Engineer: How does a nanobody grip a largely helical surface where leucines and an isoleucine lie among glutamates, an aspartate, a lysine and an arginine? It has to cover the greasy side chains without stranding the charged ones. The target is the exodeoxyribonuclease 7 small subunit from Dethiosulfovibrio.

The target sequence is: MRFSEKMTLLEEIVHKLETEKLPLEDSLELFERGISLVSEAKGFLSEAEQRISMVTDKGQEPVILEGVTEDGGR

The starting nanobody, numbered sequentially rather than by an antibody scheme, is: QVQLQESGGGLVQAGDSLRLSCTTSGSTSSILIYGWFRQAPGEEREFGASILISGTTDYADSVKGRFTISRDNAKNTVYLQMNSLKAEDTAVYYCAASTDPELRRPEDARYWGQGTQVTVSS

In silico complex, binder last:
């Protein structure tokens, strides 16, 4: 799943939790899914930061930082 | 465990309007997006429109500006308002839903309705 897709999924989960009256078990399940997505997103950003540091440390000419750019470009 | 039931199809003339409804029921807590696909005879199901539960919409180029998707959460119903209908819009229209926030390809849908026929005569 692309980073932008994870963010959209998280935003929709939060919206549903904020706006719908869900049974407690369903709310907990959806919340747990949201927590898992936060963990995955943190891992992705950490990996992207590491890749950016590798390019900078090699002294390459500036490159558009794409590790955190939006998915799908189009 | 999720049921989608379309209604509102029928025979209309080119230029007419028609509103489709999709009643949703069952275990809908995990659904994040609803949409409409359509299938003309001899063709594959193609994307028409989608709506995230937050209200963000998406449309196929072929229907943009003529079709409007909307959702009424209180009534558990997703609508497709179809204006300026053309003969090319003749198809079986399917309501679809997914637990992921993408619903552009038939493979993205987790749940499908039975379909409702729309026939546009010129």
């Amino acid at each position: 799943m692309r980073f932008s897709e994870k963010m959209t999924l998280l935003e929709e989960i939060v919206h549903k939790l904020e706006t719908e009256k869900l049974p407690l078990e369903d709310s907990l399940e959806l919340f747990e899914r949201g927590i898992s997505l936060v963990s995955e997103a943190k891992g992705f950003l950490s990996e992207a930061e590491q890749r950016i540091s590798m390019v900078t440390d090699k002294g390459q000419e500036p490159v558009i930082l794409e590790g955190v750019t939006e998915d799908g470009g189009r | 465990q999720v049921q989608l039931q379309e209604s509102g199809g029928g025979l209309v003339q080119a230029g007419d309007s028609l509103r489709l409804s999709c009643t949703t029921s069952g275990s809908t807590s995990s659904i994040l997006i609803y949409g409409w696909f359509r299938q003309a005879p001899g063709e594959e199901r193609e994307f028409g429109a989608s709506i995230l539960i937050s209200g963000t919409t998406d449309y196929a180029d072929s229907v943009k500006g003529r079709f409007t998707i909307s959702r009424d959460n209180a009534k558990n119903t997703v609508y497709l308002q179809m204006n300026s209908l053309k003969a090319e819009d003749t198809a079986v229209y399917y309501c679809a839903a997914s637990t992921d926030p993408e619903l552009r390809r038939p493979e993205d849908a987790r749940y499908w309705g039975q379909g409702t026929q729309v026939t546009v005569s010129s």

Analyst: Every structure and binding verdict here is a prediction from a modeled interface, not a measurement. At the start, the binder's CDR1 touches the target's Lys16, Asp26 and the hydrophobic patch at Leu9 and Ile13. CDR2 lies against Glu12 and His15, CDR3 reaches Thr8, Leu9 and Arg33, and the framework meets Glu20.

Engineer: The binder's Thr56, in CDR2, has no stable contact with the target. Quick sanity check on T56I: gain, loss, or wash?

Analyst: A predicted wash. Ile56 finds no partner either, so the extra hydrophobic surface presumably has nothing to cover. The starting design remains the incumbent.

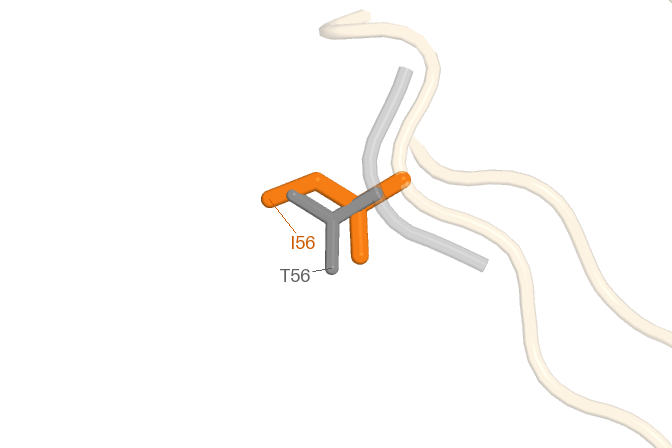
T56I, with no target residue near enough to draw; close-ups show the old side chain in gray, the new one in orange and target residues in blue. Dashes in these pictures mark polar contacts in a single prediction; the text goes by what most predictions agree on, which may be fewer bonds.

Engineer: In CDR1, Ser29 hydrogen-bonds to the target's Asp26 and rests against it, while its backbone bonds to Lys16. Should S29R go into the affinity-maturation round?

Analyst: No; it is predicted to undermine binding. The mutant has no reliable pose. Arginine might seem a natural partner for Asp26, but it may be too long for this spot.

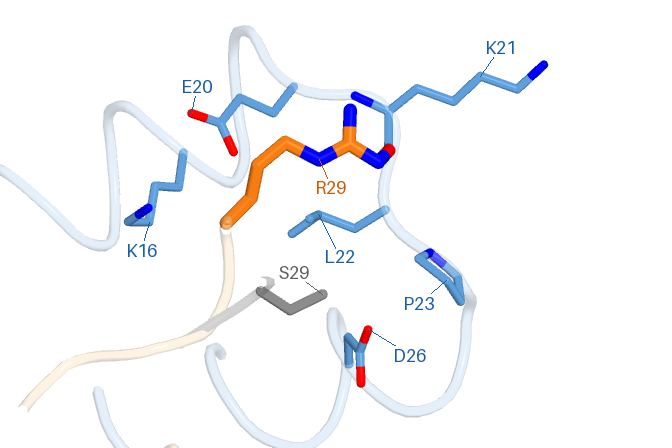
S29R, with target residues including Lys16, Glu20 and Asp26.

Engineer: Does binding survive S29I intact? That replaces the same serine, beside Lys16 and Asp26, with a branched hydrocarbon.

Analyst: No, it is predicted to weaken, and the placement is again uncertain. Isoleucine adds bulk and cannot offer Asp26 a side-chain hydrogen bond. Either could matter.

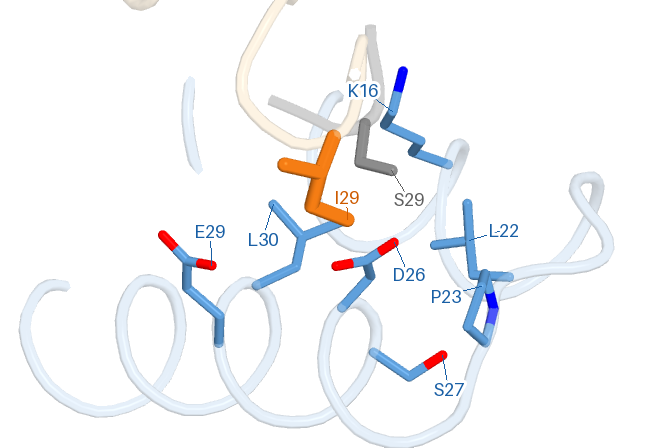
S29I, with target residues including Lys16, Asp26 and Leu30.

Engineer: Ile53 in CDR2 lies against the target's His15 and Lys16, with a backbone hydrogen bond to Glu12. Does the I53K mutant lose affinity?

Analyst: Yes, a large loss is predicted, with no trustworthy pose. Plausibly, isoleucine suits the hydrocarbon stem of Lys16, whereas lysine sets one positive charge beside another.

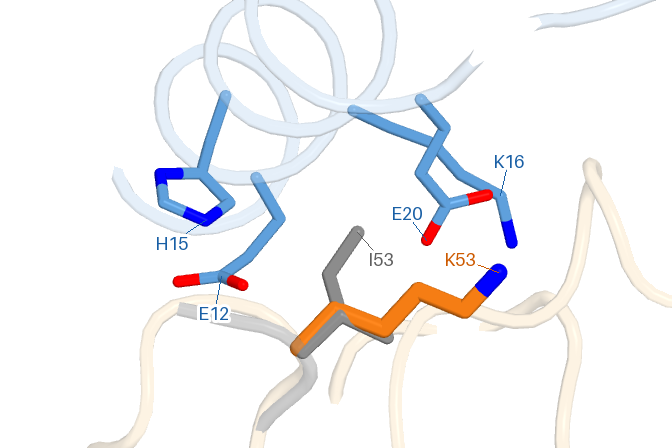
I53K laid onto the earlier design's pose, with target Glu12, His15, Lys16 and Glu20.

Engineer: Ser54 bonds to the target's Glu12 through both backbone and side chain, and touches His15. Glu102, in CDR3, sits near the like-charged target Glu5. Would S54Q/E102H hurt how this binder sticks?

Analyst: Yes, it's predicted to hurt, and no convincing complex emerges. Removing a repulsion ought to help, while glutamine may overshoot Glu12, but the two effects cannot be separated here.

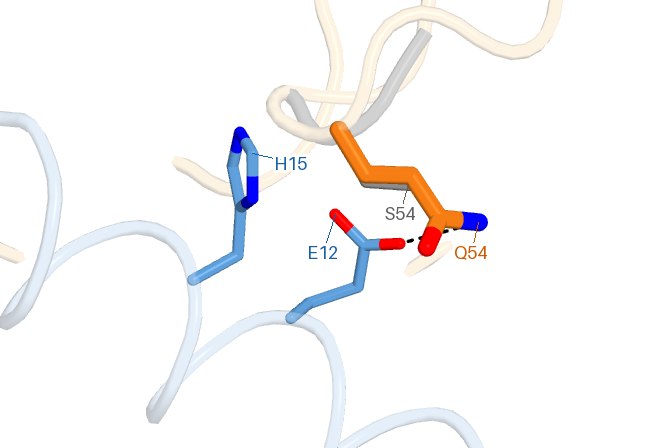
S54Q, with target Glu12 and His15.

Engineer: Should I expect S29Q to boost binding? It keeps a polar side chain where serine meets Asp26.

Analyst: No, expect a decline, again without a dependable pose. Charged, hydrophobic and neutral polar replacements all fare worse, so their greater size is the likeliest common cause.

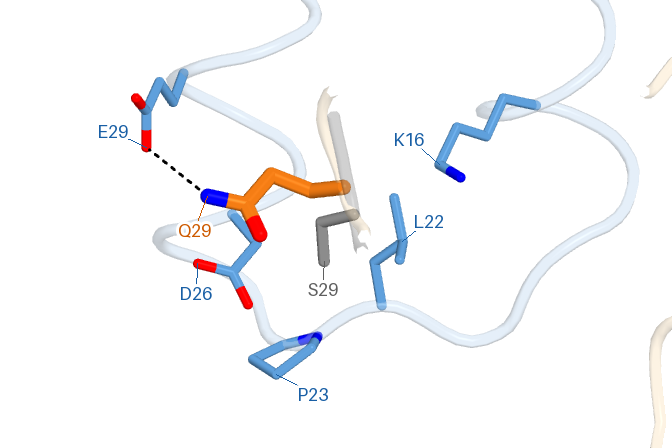
S29Q, with target residues including Lys16, Asp26 and Glu29.

Engineer: Pro101 in CDR3 rests on the target's Thr8 and Leu9. P101D: gain, loss, or wash?

Analyst: A wash, by prediction. Asp101 touches the same residues, which suggests that this pose doesn't need the proline ring. The incumbent stays.

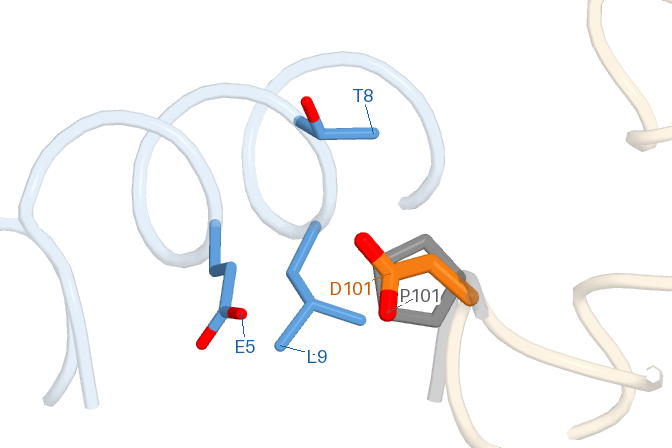
P101D, with target Glu5, Thr8 and Leu9.

Engineer: Back to Ser54, with its bonds to Glu12 and its contact with His15. Does S54Y belong in the maturation round?

Analyst: No; predicted binding drops, and the mutant can't be placed with confidence. Tyrosine keeps a hydroxyl but carries it on a large ring, probably too far out to replace serine's.

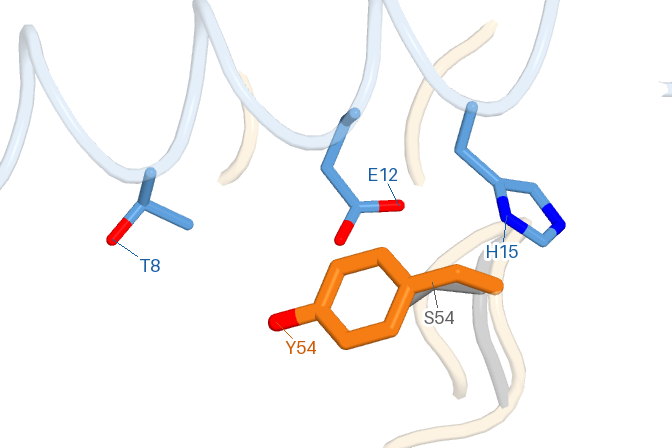
S54Y laid onto the earlier design's pose, with target Thr8, Glu12 and His15.

Engineer: Thr56 still touches nothing steadily, and Asp100 in CDR3 forms a salt bridge with the target's Arg33. Does binding survive T56I/D100N intact?

Analyst: Yes, and predicted binding improves greatly, making this mutant the incumbent. The pose shifts. Ile56 now lies against the target's Glu5, and Asn100 hydrogen-bonds to Arg33. The binder's Ser30 gains contact with Asp26 and Glu29, including a hydrogen bond to the latter. CDR1 gives up the backbone bonds from Thr28 and Ile31 to Lys16, and the bond from Ser29 to Asp26.

T56I alone makes no apparent difference, which points to D100N or the combination, but D100N is never seen alone. Shedding a negative charge may suit this acid-rich surface.

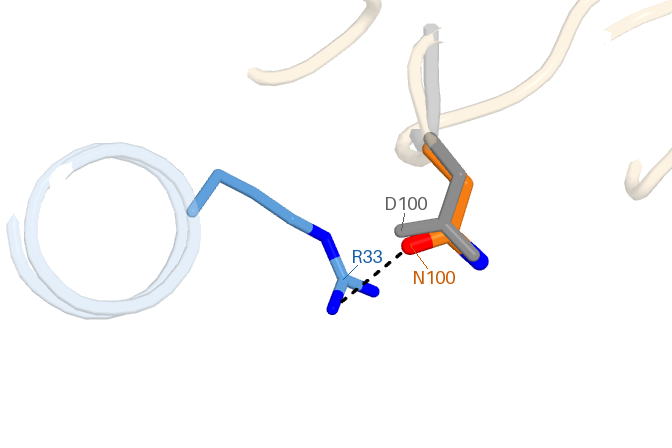
D100N, with the old binder laid onto the new pose and target Arg33 drawn.

Engineer: In the shifted pose, Ser54 sits against the target's Thr8 and Leu9. Does the S54T mutant lose affinity?

Analyst: No, it is predicted to gain affinity, and it becomes the incumbent. Thr54 keeps those neighbors, and the binder's Leu32 picks up Leu9, though Ser30 loses its hydrogen bond to Glu29. One extra methyl probably fills space beside Leu9. Glutamine and tyrosine are much bigger, and their results belong to the earlier pose.

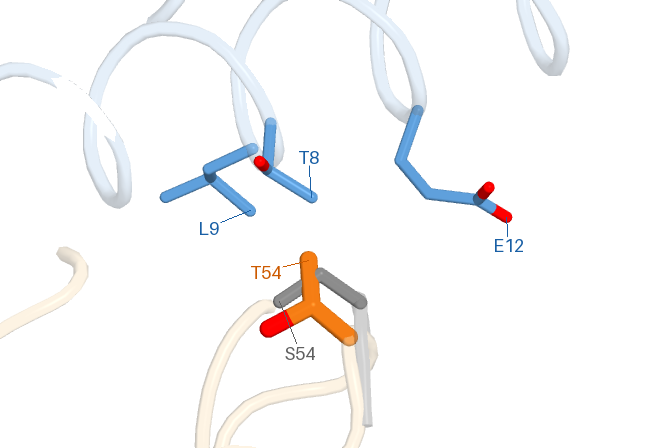
S54T, with target Thr8, Leu9 and Glu12.

Engineer: Thr99 in CDR3 now touches and hydrogen-bonds to the target's Glu29. Would T99W hurt binding?

Analyst: Yes, it's predicted to hurt badly. Trp99 lies against Glu29 and Arg33, but the hydrogen bond is gone, and so is the salt bridge from the binder's Arg110 to Glu29. The bulky ring probably crowds out that pairing.

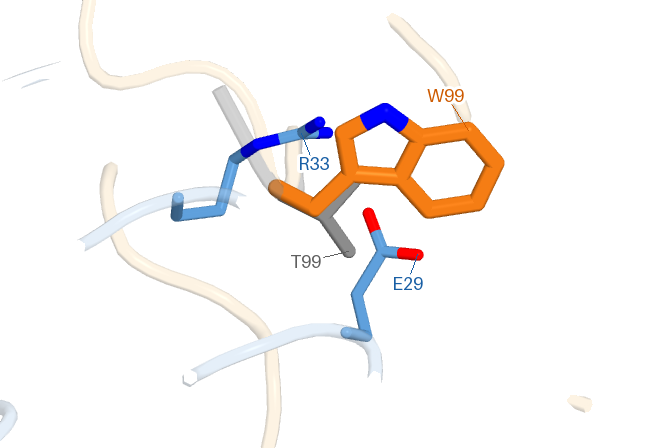
T99W, with target Glu29 and Arg33.

Engineer: Should I expect a boost from T99N, at the same threonine bonded to Glu29?

Analyst: No, expect little change, so Thr99 stays. Asn99 touches Glu29 without the hydrogen bond. That bond therefore looks dispensable, and tryptophan's cost more likely comes from its bulk and the lost salt bridge.

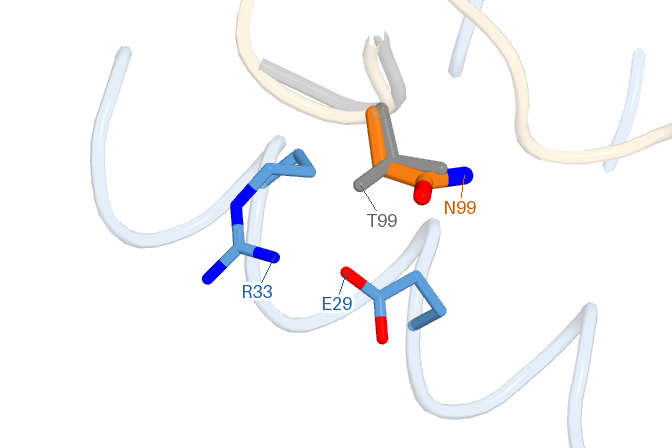
T99N, with target Glu29 and Arg33.

Engineer: Ile56 leans on the target's Glu5, and Pro101 now covers Met1 and Leu9. Is I56M/P101L a gain, a loss, or a wash?

Analyst: A large predicted loss. Met56 touches Glu5 and Thr8, Leu101 moves over to Arg33 and Leu37, and the binder's Leu32 loses Leu9. Uncovering Leu9 may be the cost, though neither mutation can be blamed alone. The tolerance for Asp101 applies to the earlier pose and may not carry over.

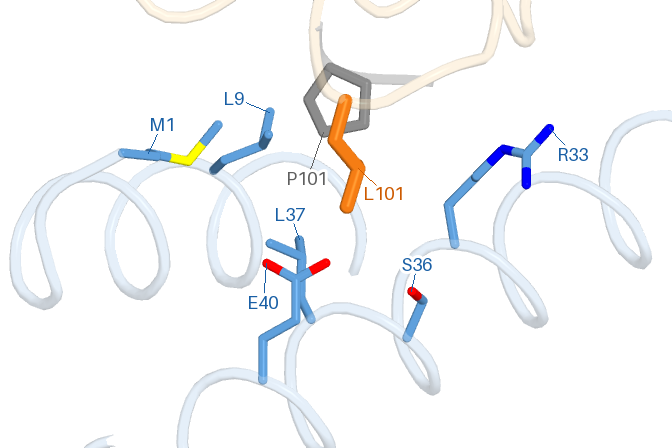
P101L, with target residues including Met1, Leu9, Arg33 and Leu37.

Engineer: Ser30 in CDR1 nestles against the target's Asp26, Glu29 and Leu30. Should S30N go into the maturation round?

Analyst: Optional; predicted binding is about the same, and the incumbent keeps serine. Asn30 hydrogen-bonds to Glu29 and to both the side chain and backbone of Asp26. Meanwhile the binder's Ser29 loses touch with Asp26, and Leu32 with Leu9. The changes may cancel, and polar bonds often gain little over bonds to water.

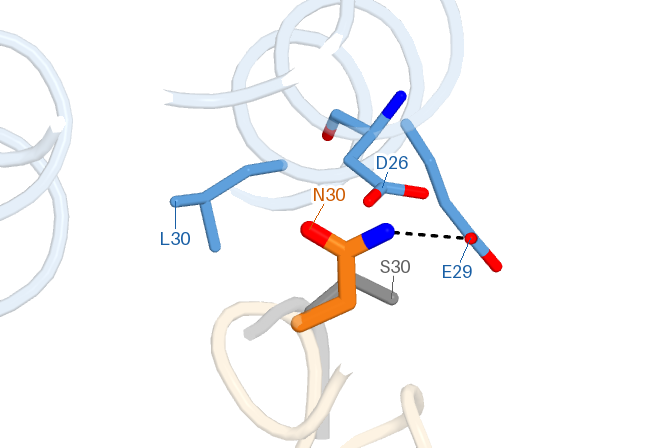
S30N, with target Asp26, Glu29 and Leu30.

Engineer: Ser29 still rests on Asp26 and bonds to Lys16 through its backbone. Does binding survive S29G intact?

Analyst: Yes, and it is predicted to improve, so this mutant takes over as incumbent. Gly29 bonds through its backbone to both Lys16 and Asp26. The binder's Ser27 gains a hydrogen bond to Asp26, and Ile53 settles against Lys16. Dropping the side chain probably lets the loop come closer, which fits the losses with larger residues, although those occur in the earlier pose.

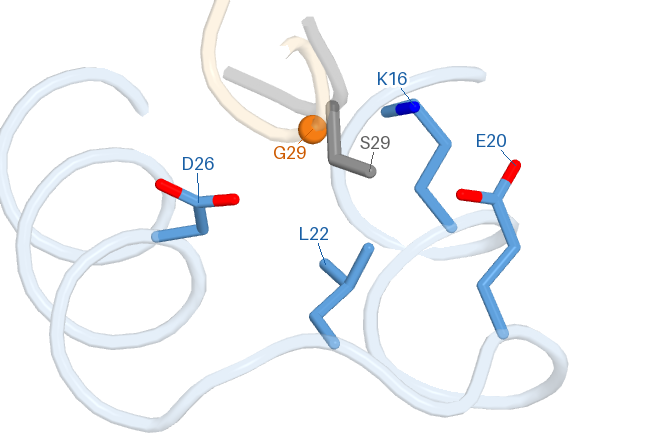
S29G, with target Lys16, Glu20, Leu22 and Asp26.

Engineer: Ser30 now touches the target's Asp26 and Glu29. Does the S30T mutant lose affinity?

Analyst: No, predicted affinity is preserved, and the incumbent stands. Thr30 keeps the same neighbors, but Ser27 and Gly29 lose their bonds to Asp26, and Asn100 no longer lies as closely against Arg33. The contacts don't explain why this costs so little.

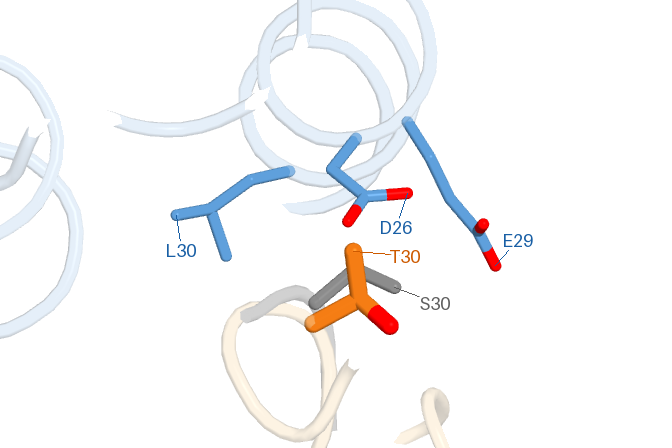
S30T, with target Asp26, Glu29 and Leu30.

Engineer: Which design comes out best overall?

Analyst: The one carrying S29G/S54T/T56I/D100N. It is predicted to bind far better than the start, with a confidently modeled interface.

Its sequence is: QVQLQESGGGLVQAGDSLRLSCTTSGSTGSILIYGWFRQAPGEEREFGASILITGITDYADSVKGRFTISRDNAKNTVYLQMNSLKAEDTAVYYCAASTNPELRRPEDARYWGQGTQVTVSS

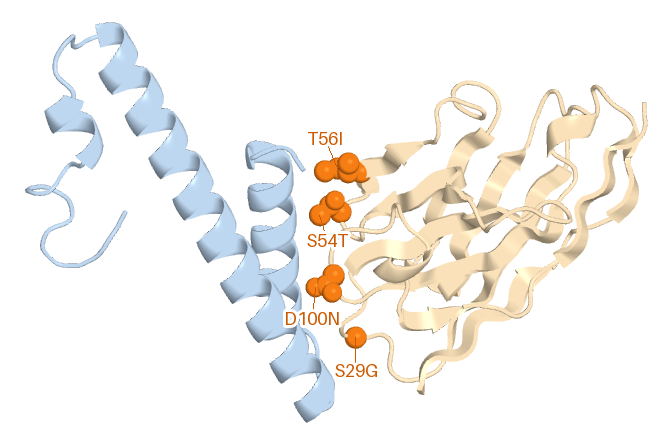
The whole final complex, with the target in pale blue, the binder in pale orange and the side chains that differ from the start as orange spheres.

Engineer: So what does this target want from a binder?

Analyst: The predictions favor compact hydrophobic cover around the target's Leu9, supplied by the binder's Leu32, Ile53, Thr54 and Pro101. Leu32 also reaches Ile13 and Arg33, and Ile53 lies along Glu12 and Lys16.

At the charged rim, they favor small or neutral residues. Gly29 offers its backbone to Lys16 and Asp26, with Ser27 also bonding to Asp26. Asn100 at Arg33 and Ile56 at Glu5 are favored as a pair. The binder's one salt bridge, from Arg110 to the target's Glu29, looks worth protecting. Positions 30 and 99 accept modest polar residues, and extra hydrogen bonds at 30 bring no evident gain.

They disfavor side chains larger than serine at 29, lysine at 53, large aromatics at 54 and 99, and methionine at 56 combined with leucine at 101. Several of those warnings come from the starting pose, and a residue's partners can change when the binder shifts.